Q: The target is a bacterial addiction module toxin of the RelE/StbE family.

Target sequence: MHIISIKMLREFWQKHPEAEGVLREWHSVVEHAEFSDFNHVRTMFNSADYVPPYTIFDVGGNNYRLVVIVRYRFKKVFVHKVMTHREYDDWNKLYRKGKG

Starting minibinder: SKEVEEFFKKVEEAVKKGKETVKMKEKILVSEKEKKRVIKELKKGAKKLGLVAYASDKKVDKNNVALQVVVVPRSSQ

Backbone model:
């Protein structure tokens, strides 16, 4: 999958240096992987979640959340936000209300 | 299994050449009954080399799945 972009990941780990290794690992895996749909993603990332239009990855043993948009037919992954677990809980509450 | 052994020969060669990430170009075809065992074998083999294996599966017919395998360096400090 083509990931757009590592810049968002880098900006996050500059603030959270402990996250660099796990975010680089996620980027390397997804960059070299091919996915046909969300179910296919979940076979590799069992804790991944789908909150339309977003796919949510748990990274760093549940410490961080990667919120992305996956364009399966175009083989692209757009990084929307990278958050701590706490930030994601707050974002998720607001997103569900505003999407509603 | 034979497919796993052949894959790790390719992984070892890639690591000697200095490659950081190895994707199996060809998918591993396994039975539904064996997929969990094969995935476990892949992850164990990668661990012995100081690596981490990621695998996805997708059904190809009633009895078989294709495994996509990507092996990366362990995230260390």
């Amino acid at each position: 999958m083509h990931i757009i972009s590592i810049k968002m990941l880098r900006e996050f780990w500059q603030k959270h240096p402990e996250a660099e290794g796990v975010l680089r690992e996620w980027h390397s895996v997804v960059e070299h992987a091919e996915f046909s749909d969300f179910n296919h993603v979940r076979t590799m990332f069992n804790s991944a979640d789908y909150v339309p239009p977003y796919t949510i990855f748990d990274v760093g043993g549940n410490n961080y959340r990667l919120v992305v948009i996956v364009r399966y037919r175009f083989k692209k992954v757009f990084v929307h936000k990278v958050m701590t677990h706490r930030e994601y809980d707050d974002w998720n509450k607001l997103y569900r209300k505003g999407k509603g | 299994s034979k497919e796993v052994e052949e894959f790790f020969k390719k992984v070892e060669e890639a690591v000697k050449k200095g490659k950081e990430t190895v994707k199996m170009k060809e998918k591993i075809l396994v039975s539904e009954k064996e997929k969990k065992r094969v995935i476990k074998e892949l992850k164990k083999g990668a661990k012995k080399l100081g690596l981490v294996a990621y695998a996805s599966d997708k059904k190809v017919d009633k009895n078989n799945v294709a495994l996509q395998v990507v092996v990366v360096p362990r995230s260390s400090q």

A: All structures and binding outcomes here are computed predictions, not laboratory measurements.

Q: What happens with Ser56 to Gly and Asp57 to Tyr, in the binder's second strand?

A: The pair is predicted to improve binding. Ser56 hydrogen-bonds to the target's His40 and rests against its Met44, whereas glycine only grazes Thr43 and Met44. Tyr57 keeps the aspartate's contact and backbone hydrogen bond with Thr43. The binder's Lys58, Gln68 and Val70 gain packing against the target's Ser36, Met44 and Val29, respectively. The sheet may settle more closely, though neither edit can be credited alone. This variant becomes the parent sequence.

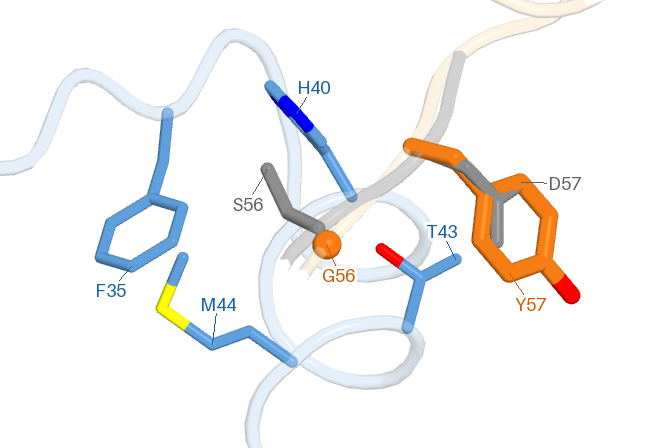
Ser56 to Gly and Asp57 to Tyr are shown near the target's Phe35, His40, Thr43 and Met44, with old side chains gray, new ones orange and target residues blue. In every panel, a dashed line is a polar contact in that particular model; the description keeps to bonds found in a majority of the models.

Q: And Lys25 to Leu, in the binder's first strand?

A: Binding is predicted to strengthen. Lysine's salt bridge with the target's Glu34 gives way to leucine lying against the same residue, and the binder's Gln68 gains a hydrogen bond to the target's His40. An exposed salt bridge competes with water, so nonpolar contact may be worth more here. Leu25 joins the parent sequence.

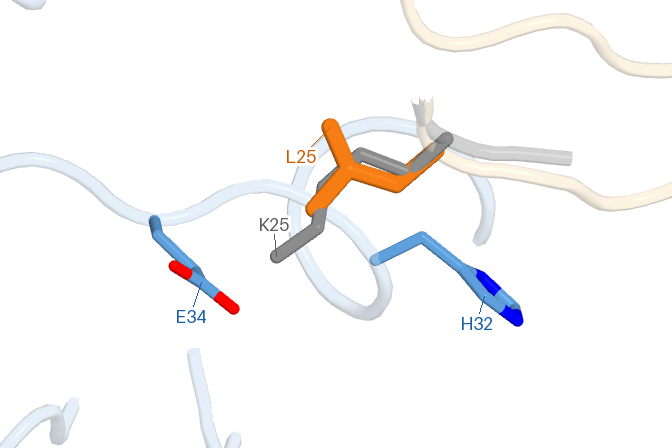
Lys25 to Leu is shown with the target's His32 and Glu34.

Q: What about Ser31 to Asp, further along that strand?

A: Predicted binding is essentially unchanged. Neither residue makes lasting contact with the target, so the added charge has no evident partner there. Ser31 stays.

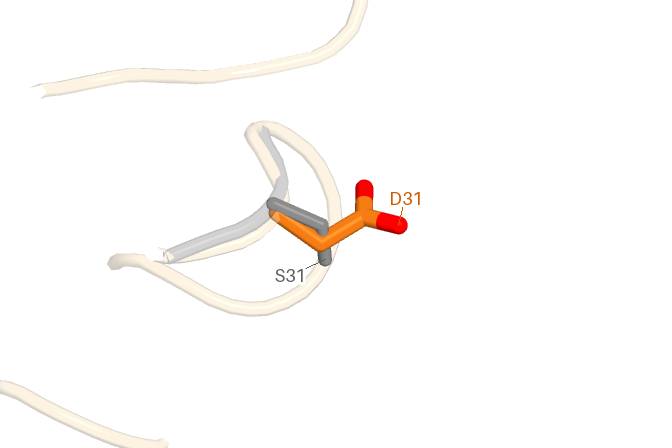
Ser31 to Asp is shown, with no target residue close enough to draw.

Q: How do Tyr54 to Trp and Val72 to Ser fare, in the binder's second and third strands?

A: They are predicted to weaken binding greatly. Tryptophan covers the target's Glu25, Val29, Met44 and Phe45 as tyrosine does, but lacks its hydrogen bond to Glu25. Val72 sits against the target's Ser28 and Val29, which the smaller, polar serine hardly reaches. Hydrogen bonds also disappear between the binder's Gln68 and the target's His40, and between the binder's Ser75 backbone and Glu25. Lost nonpolar packing is a plausible cause, but this variant cannot separate the edits. Neither is kept.

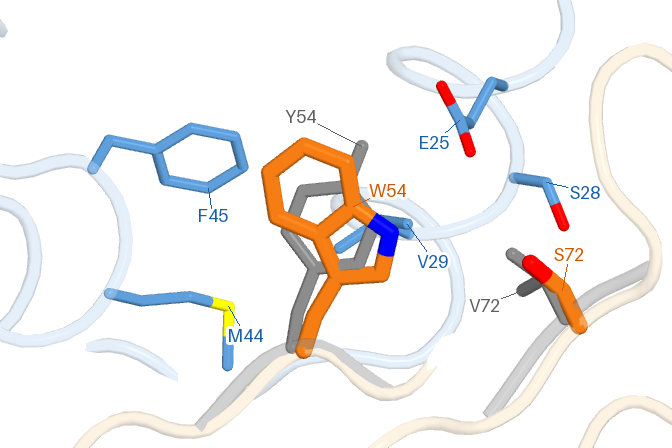
Tyr54 to Trp and Val72 to Ser are shown with the target's Glu25, Ser28, Val29, Met44 and Phe45.

Q: What does Ser75 to Ala do, in the binder's closing loop?

A: It makes no appreciable difference to predicted binding. Alanine gives up serine's side-chain hydrogen bonds to the target's Glu25 and Gly21 backbone, but still touches both and keeps the backbone bond to Glu25. The hydroxyl seems dispensable. The parent sequence stays as it is.

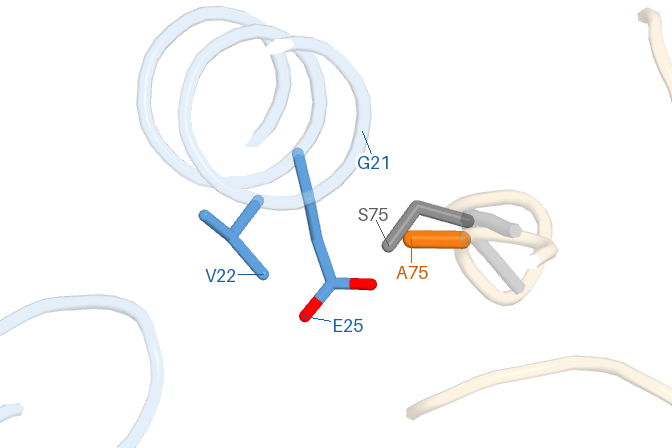
Ser75 to Ala is shown with the target's Gly21, Val22 and Glu25.

Q: And Ala55 to Gly with Val70 to Ile, in the binder's second and third strands?

A: This combination is predicted to impair binding. Position 55 only brushes the target's Thr43 and Met44 either way. Isoleucine keeps valine's contacts with the target's Val29, His32 and Ala33 and also reaches Met44. The binder's Lys23 gains contact with the target's Ser28 while Val72 loses it, and Gln68 loses its bond to His40. Glycine may loosen the strand, or isoleucine may crowd the interface. Both are dropped.

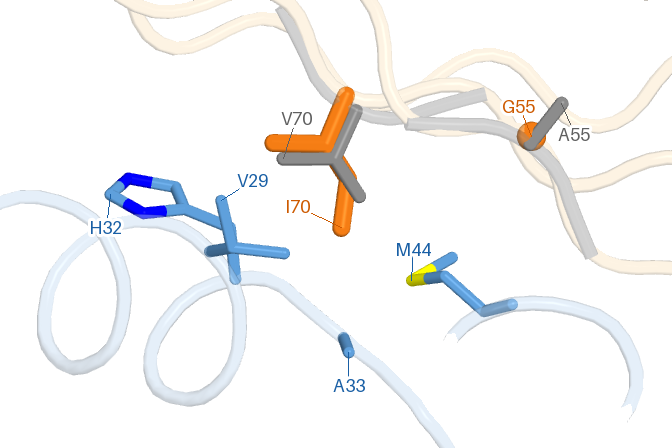
Val70 to Ile and Ala55 to Gly are shown with the target's Val29, His32, Ala33 and Met44.

Q: What if the binder's Ala55 goes to Glu?

A: A large loss of binding is predicted. Alanine lies just within reach of the target's Thr43 and Met44, but with glutamate no reliable bound arrangement emerges, so its contacts are unknown. A long, charged side chain may disturb the binder's fold or its approach to the target. Ala55 remains.

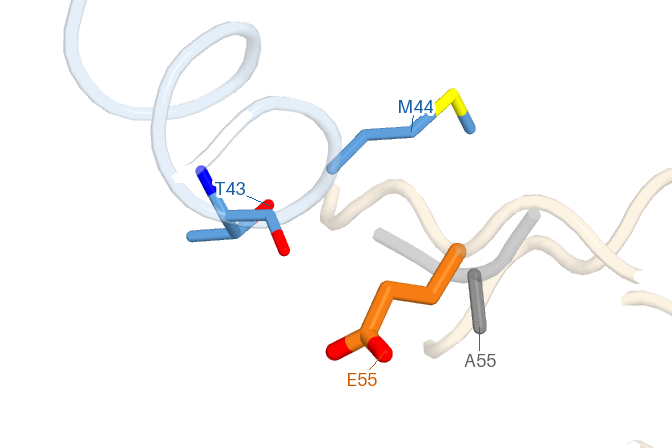
Ala55 to Glu is shown near the target's Thr43 and Met44, with the variant laid onto the parent sequence's pose.

Q: How about Lys23 to Tyr in a binder loop, with Lys58 to Arg in the second strand?

A: Together they are predicted to weaken binding. Lys23 leans on the target's His32, while tyrosine finds no stable contact. Arg58 keeps lysine's contact with the target's His40 and adds Ser36. The binder's Val22 now meets His32 and Val72 meets Glu25, but Leu25 leaves Glu34, Val70 leaves Ala33, and Gln68 loses its bond to His40. The losses around the target's Ala33 and Glu34 may outweigh the gains. Both lysines stay.

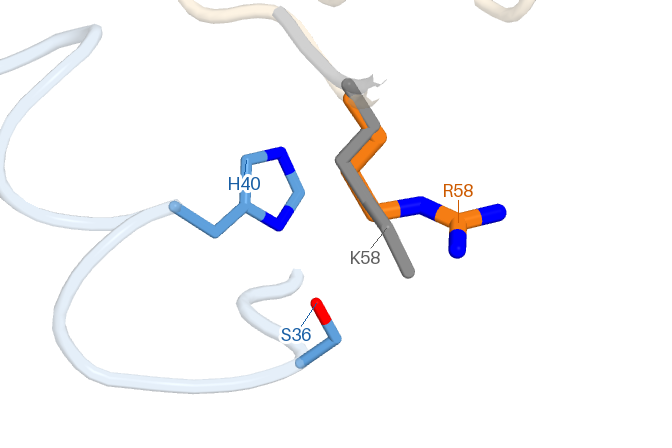
Lys58 to Arg is shown with the target's Ser36 and His40.

Q: What comes of the binder's Ser75 to Phe?

A: Predicted binding holds about level. The ring lies against the target's Gly21 and Arg24, giving up serine's hydrogen bonds to Gly21 and Glu25. The new packing may simply offset the lost polar contacts. This variant is not adopted.

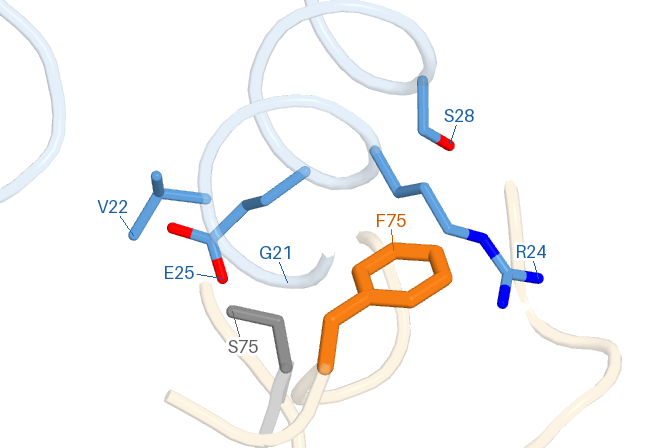
Ser75 to Phe is shown with the target's Gly21, Val22, Arg24, Glu25 and Ser28.

Q: And Tyr54 to Trp with Arg74 to Lys, in the binder's closing loop?

A: Little change in binding is predicted. Here tryptophan keeps both tyrosine's packing and a hydrogen bond to the target's Glu25. Lys74 lacks arginine's faint contact with Glu25, and the binder's Ser75 loses its backbone bond to that residue. Since tryptophan is tolerated here, Val72 to Ser becomes the likelier cause of the earlier large loss. Neither edit is carried forward.

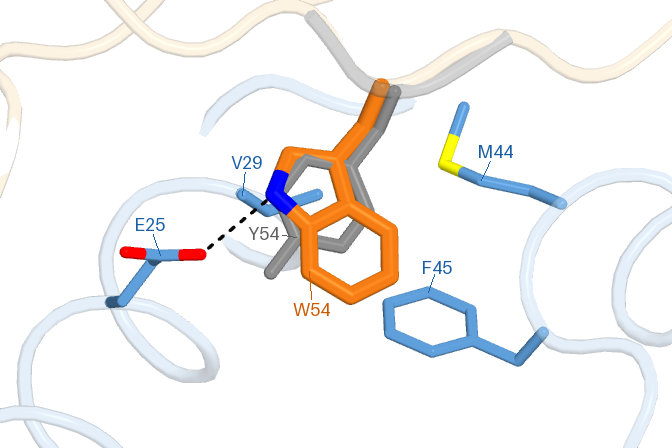
Tyr54 to Trp is shown with the target's Glu25, Val29, Met44 and Phe45.

Q: What does the binder's Tyr57 to Ile do?

A: It leaves predicted binding much the same. Isoleucine preserves the contact and backbone hydrogen bond with the target's Thr43, so the ring appears unnecessary. The binder's Gln68 loses its contact with the target's Ala33 and its bond to His40 at no clear cost. Tyr57 stays.

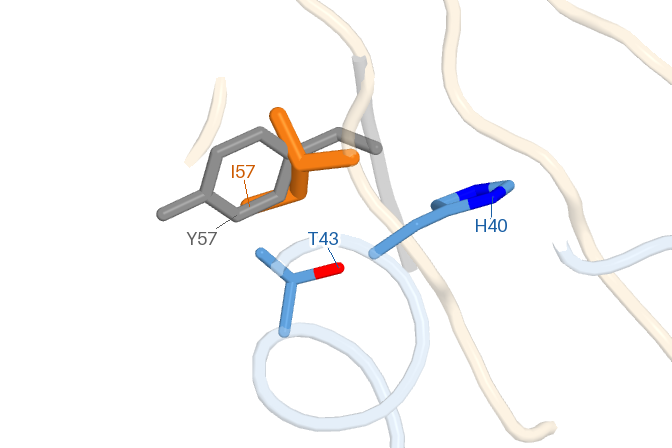
Tyr57 to Ile is shown with the target's His40 and Thr43.

Q: How about Ala66 to Glu, in the binder's third strand, together with Ser75 to Phe?

A: This variant is predicted to strengthen binding. Phe75 trades serine's hydrogen bonds for a broader contact along the target's helix, spanning Gly21, Arg24, Glu25 and Ser28. Position 66 has no persistent target contact before or after. Because Phe75 alone is neutral, the gain seems to involve Glu66, by itself or with the ring, but the contacts do not reveal how. Both enter the parent sequence.

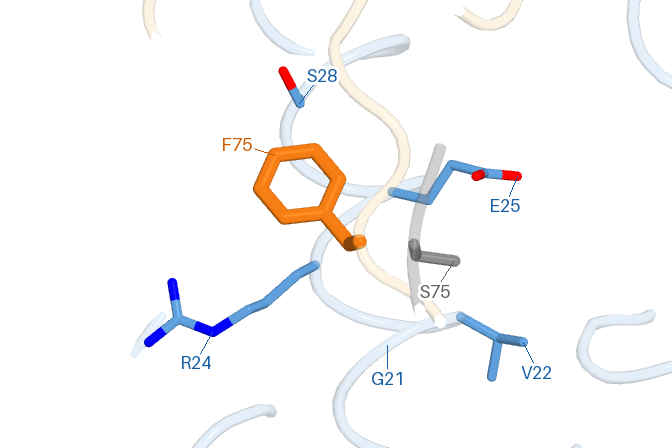
Ser75 to Phe is shown with the target's Gly21, Val22, Arg24, Glu25 and Ser28.

Q: And Thr21 to Ala, in a binder loop, with Leu25 to Lys?

A: Weaker binding is predicted. Position 21 has no regular target contact with either residue. Lys25 restores the salt bridge to the target's Glu34 in place of leucine's packing, while the binder's Gln68 gains contact with the target's Met44 and loses its bond to His40. That fits the earlier preference for leucine, although two edits are involved. The parent sequence is retained.

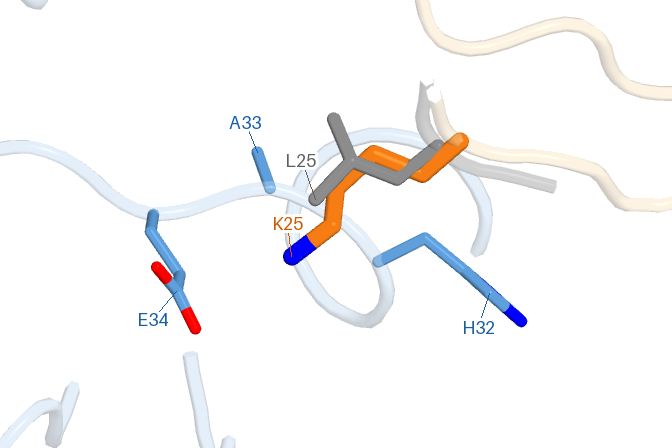
Leu25 to Lys is shown with the target's His32, Ala33 and Glu34.

Q: What about Lys17 to Ala, in the binder's first helix?

A: The edit is predicted to impair binding. Neither residue engages the target consistently, so the contacts do not explain it; an effect on the binder's fold or overall charge is possible. Lys17 is kept.

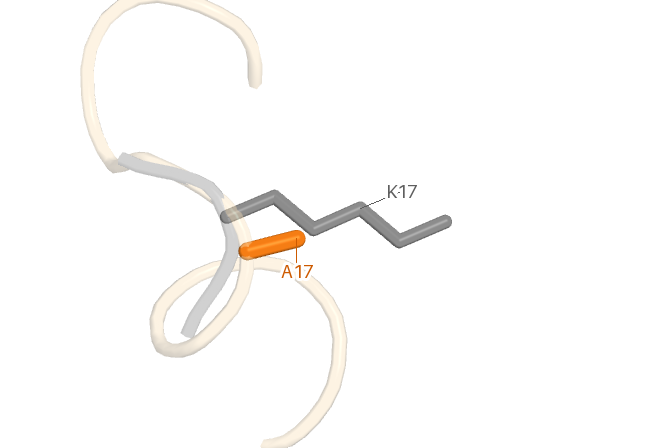
Lys17 to Ala is shown, with no target residue close enough to draw.

Q: And the binder's Thr21 to Ala on its own?

A: Binding is predicted to stay about the same. Again neither residue holds a contact with the target. This points to Leu25 to Lys as the source of the loss when the two are paired. Thr21 remains.

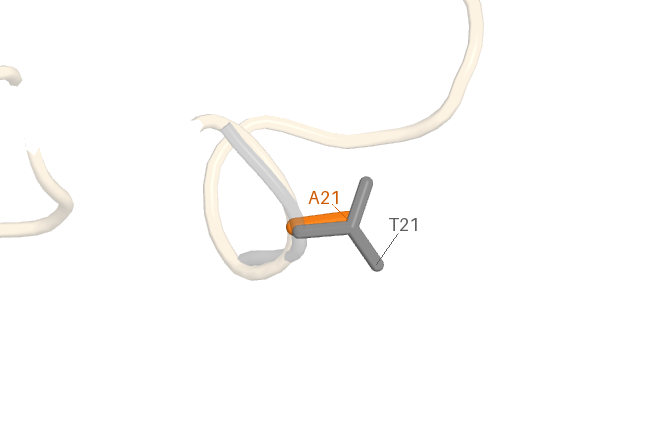
Thr21 to Ala is shown, with no target residue close enough to draw.

Q: What happens with Lys27 to Asn, in the binder's first strand?

A: Binding is predicted to weaken. Lys27 forms a salt bridge with the target's Glu34, whereas the shorter, neutral asparagine makes no lasting contact. The binder's Gln68 also loses its hold on the target's Ala33 and His40. Glu34 thus seems to favor a positive partner at position 27 and a nonpolar one at 25. Lys27 stays.

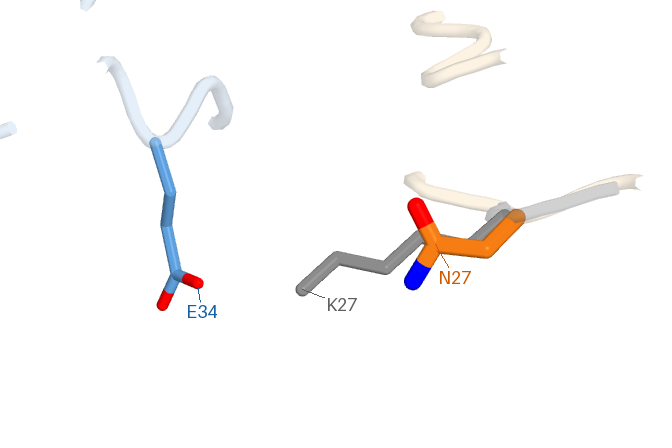
Lys27 to Asn is shown with the target's Glu34.

Q: How does Glu13 to Ser, in the binder's first helix, fare with Lys23 to Thr?

A: The pair is predicted to impair binding. Position 13 stays clear of the target, and threonine touches the target's His32 as lysine does, so the contacts offer no explanation. Serine may destabilize the helix, or threonine may cover the histidine less well. Neither edit is kept.

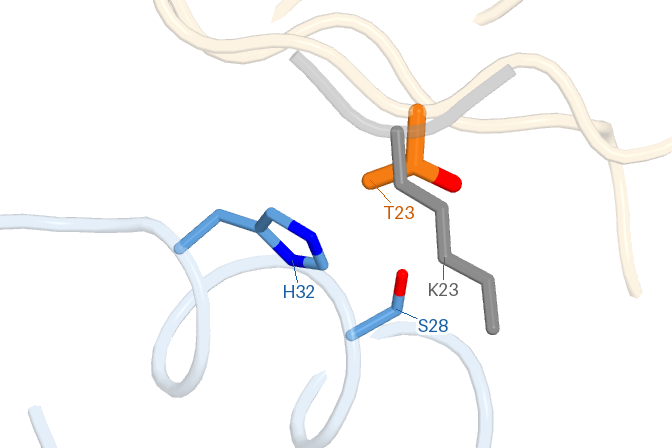
Lys23 to Thr is shown with the target's Ser28 and His32.

Q: And the binder's Tyr57 to Asn?

A: No clear shift in binding is predicted. Asparagine retains the contact and backbone bond with the target's Thr43, consistent with the backbone mattering most here. The binder's Ser76 gains contact with the target's Gly21, and Gln68 loses its bond to His40, again without evident cost. The parent sequence is unchanged.

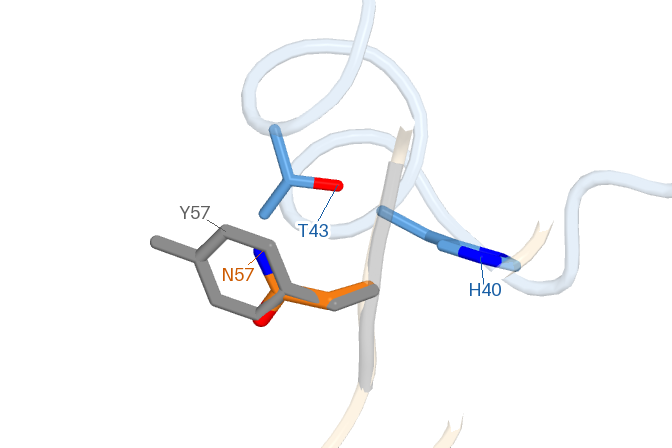
Tyr57 to Asn is shown with the target's His40 and Thr43.

Q: Which design comes out best overall?

A: The one carrying Lys25 to Leu, Ser56 to Gly, Asp57 to Tyr, Ala66 to Glu and Ser75 to Phe. It is predicted to bind far more strongly than the starting design, with a confidently modelled interface.

Final sequence: SKEVEEFFKKVEEAVKKGKETVKMLEKILVSEKEKKRVIKELKKGAKKLGLVAYAGYKKVDKNNVELQVVVVPRFSQ

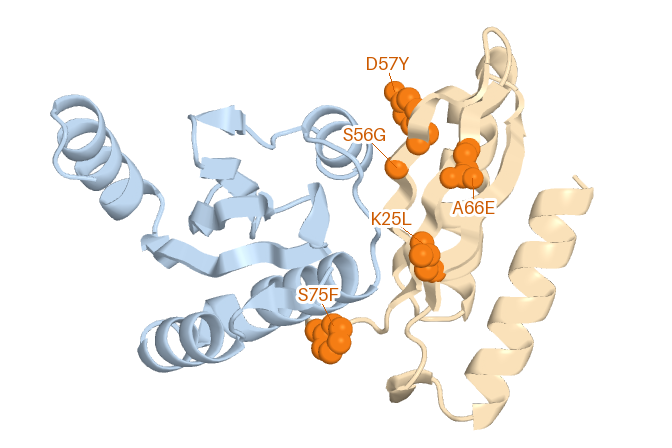
The final complex is shown with the target pale blue, the binder pale orange and the side chains that differ from the start as orange spheres.

Q: What does this target want from a binder?

A: The predictions favor a sheet presenting nonpolar side chains to the target's helices. At binder position 54, an aromatic residue, tyrosine or apparently tryptophan, covers the target's Val29, Met44 and Phase-adjacent Glu25, along with Phe45, and donates a hydrogen bond to that glutamate. Valines at 70 and 72 fit against the target's surface from Ser28 to Ala33.

Around the target's Glu34, the favored binder residues are leucine at 25, a salt-bridging lysine at 27, and Gln68 bonding to the target's backbone. The binder's Lys23 and Lys58 rest against the target's His32 and His40, respectively. Position 57 bonds to the target's Thr43 through its backbone and accepts tyrosine, isoleucine or asparagine beside Gly56. Position 75 tolerates small or aromatic residues, with phenylalanine favored in the company of Glu66.

The predictions argue most strongly against glutamate at binder position 55 and, by inference, serine at 72. They also disfavor lysine at 25, asparagine at 27 and, away from the interface, alanine at 17. Replacing Lys23 calls for caution, though that evidence comes only from paired edits.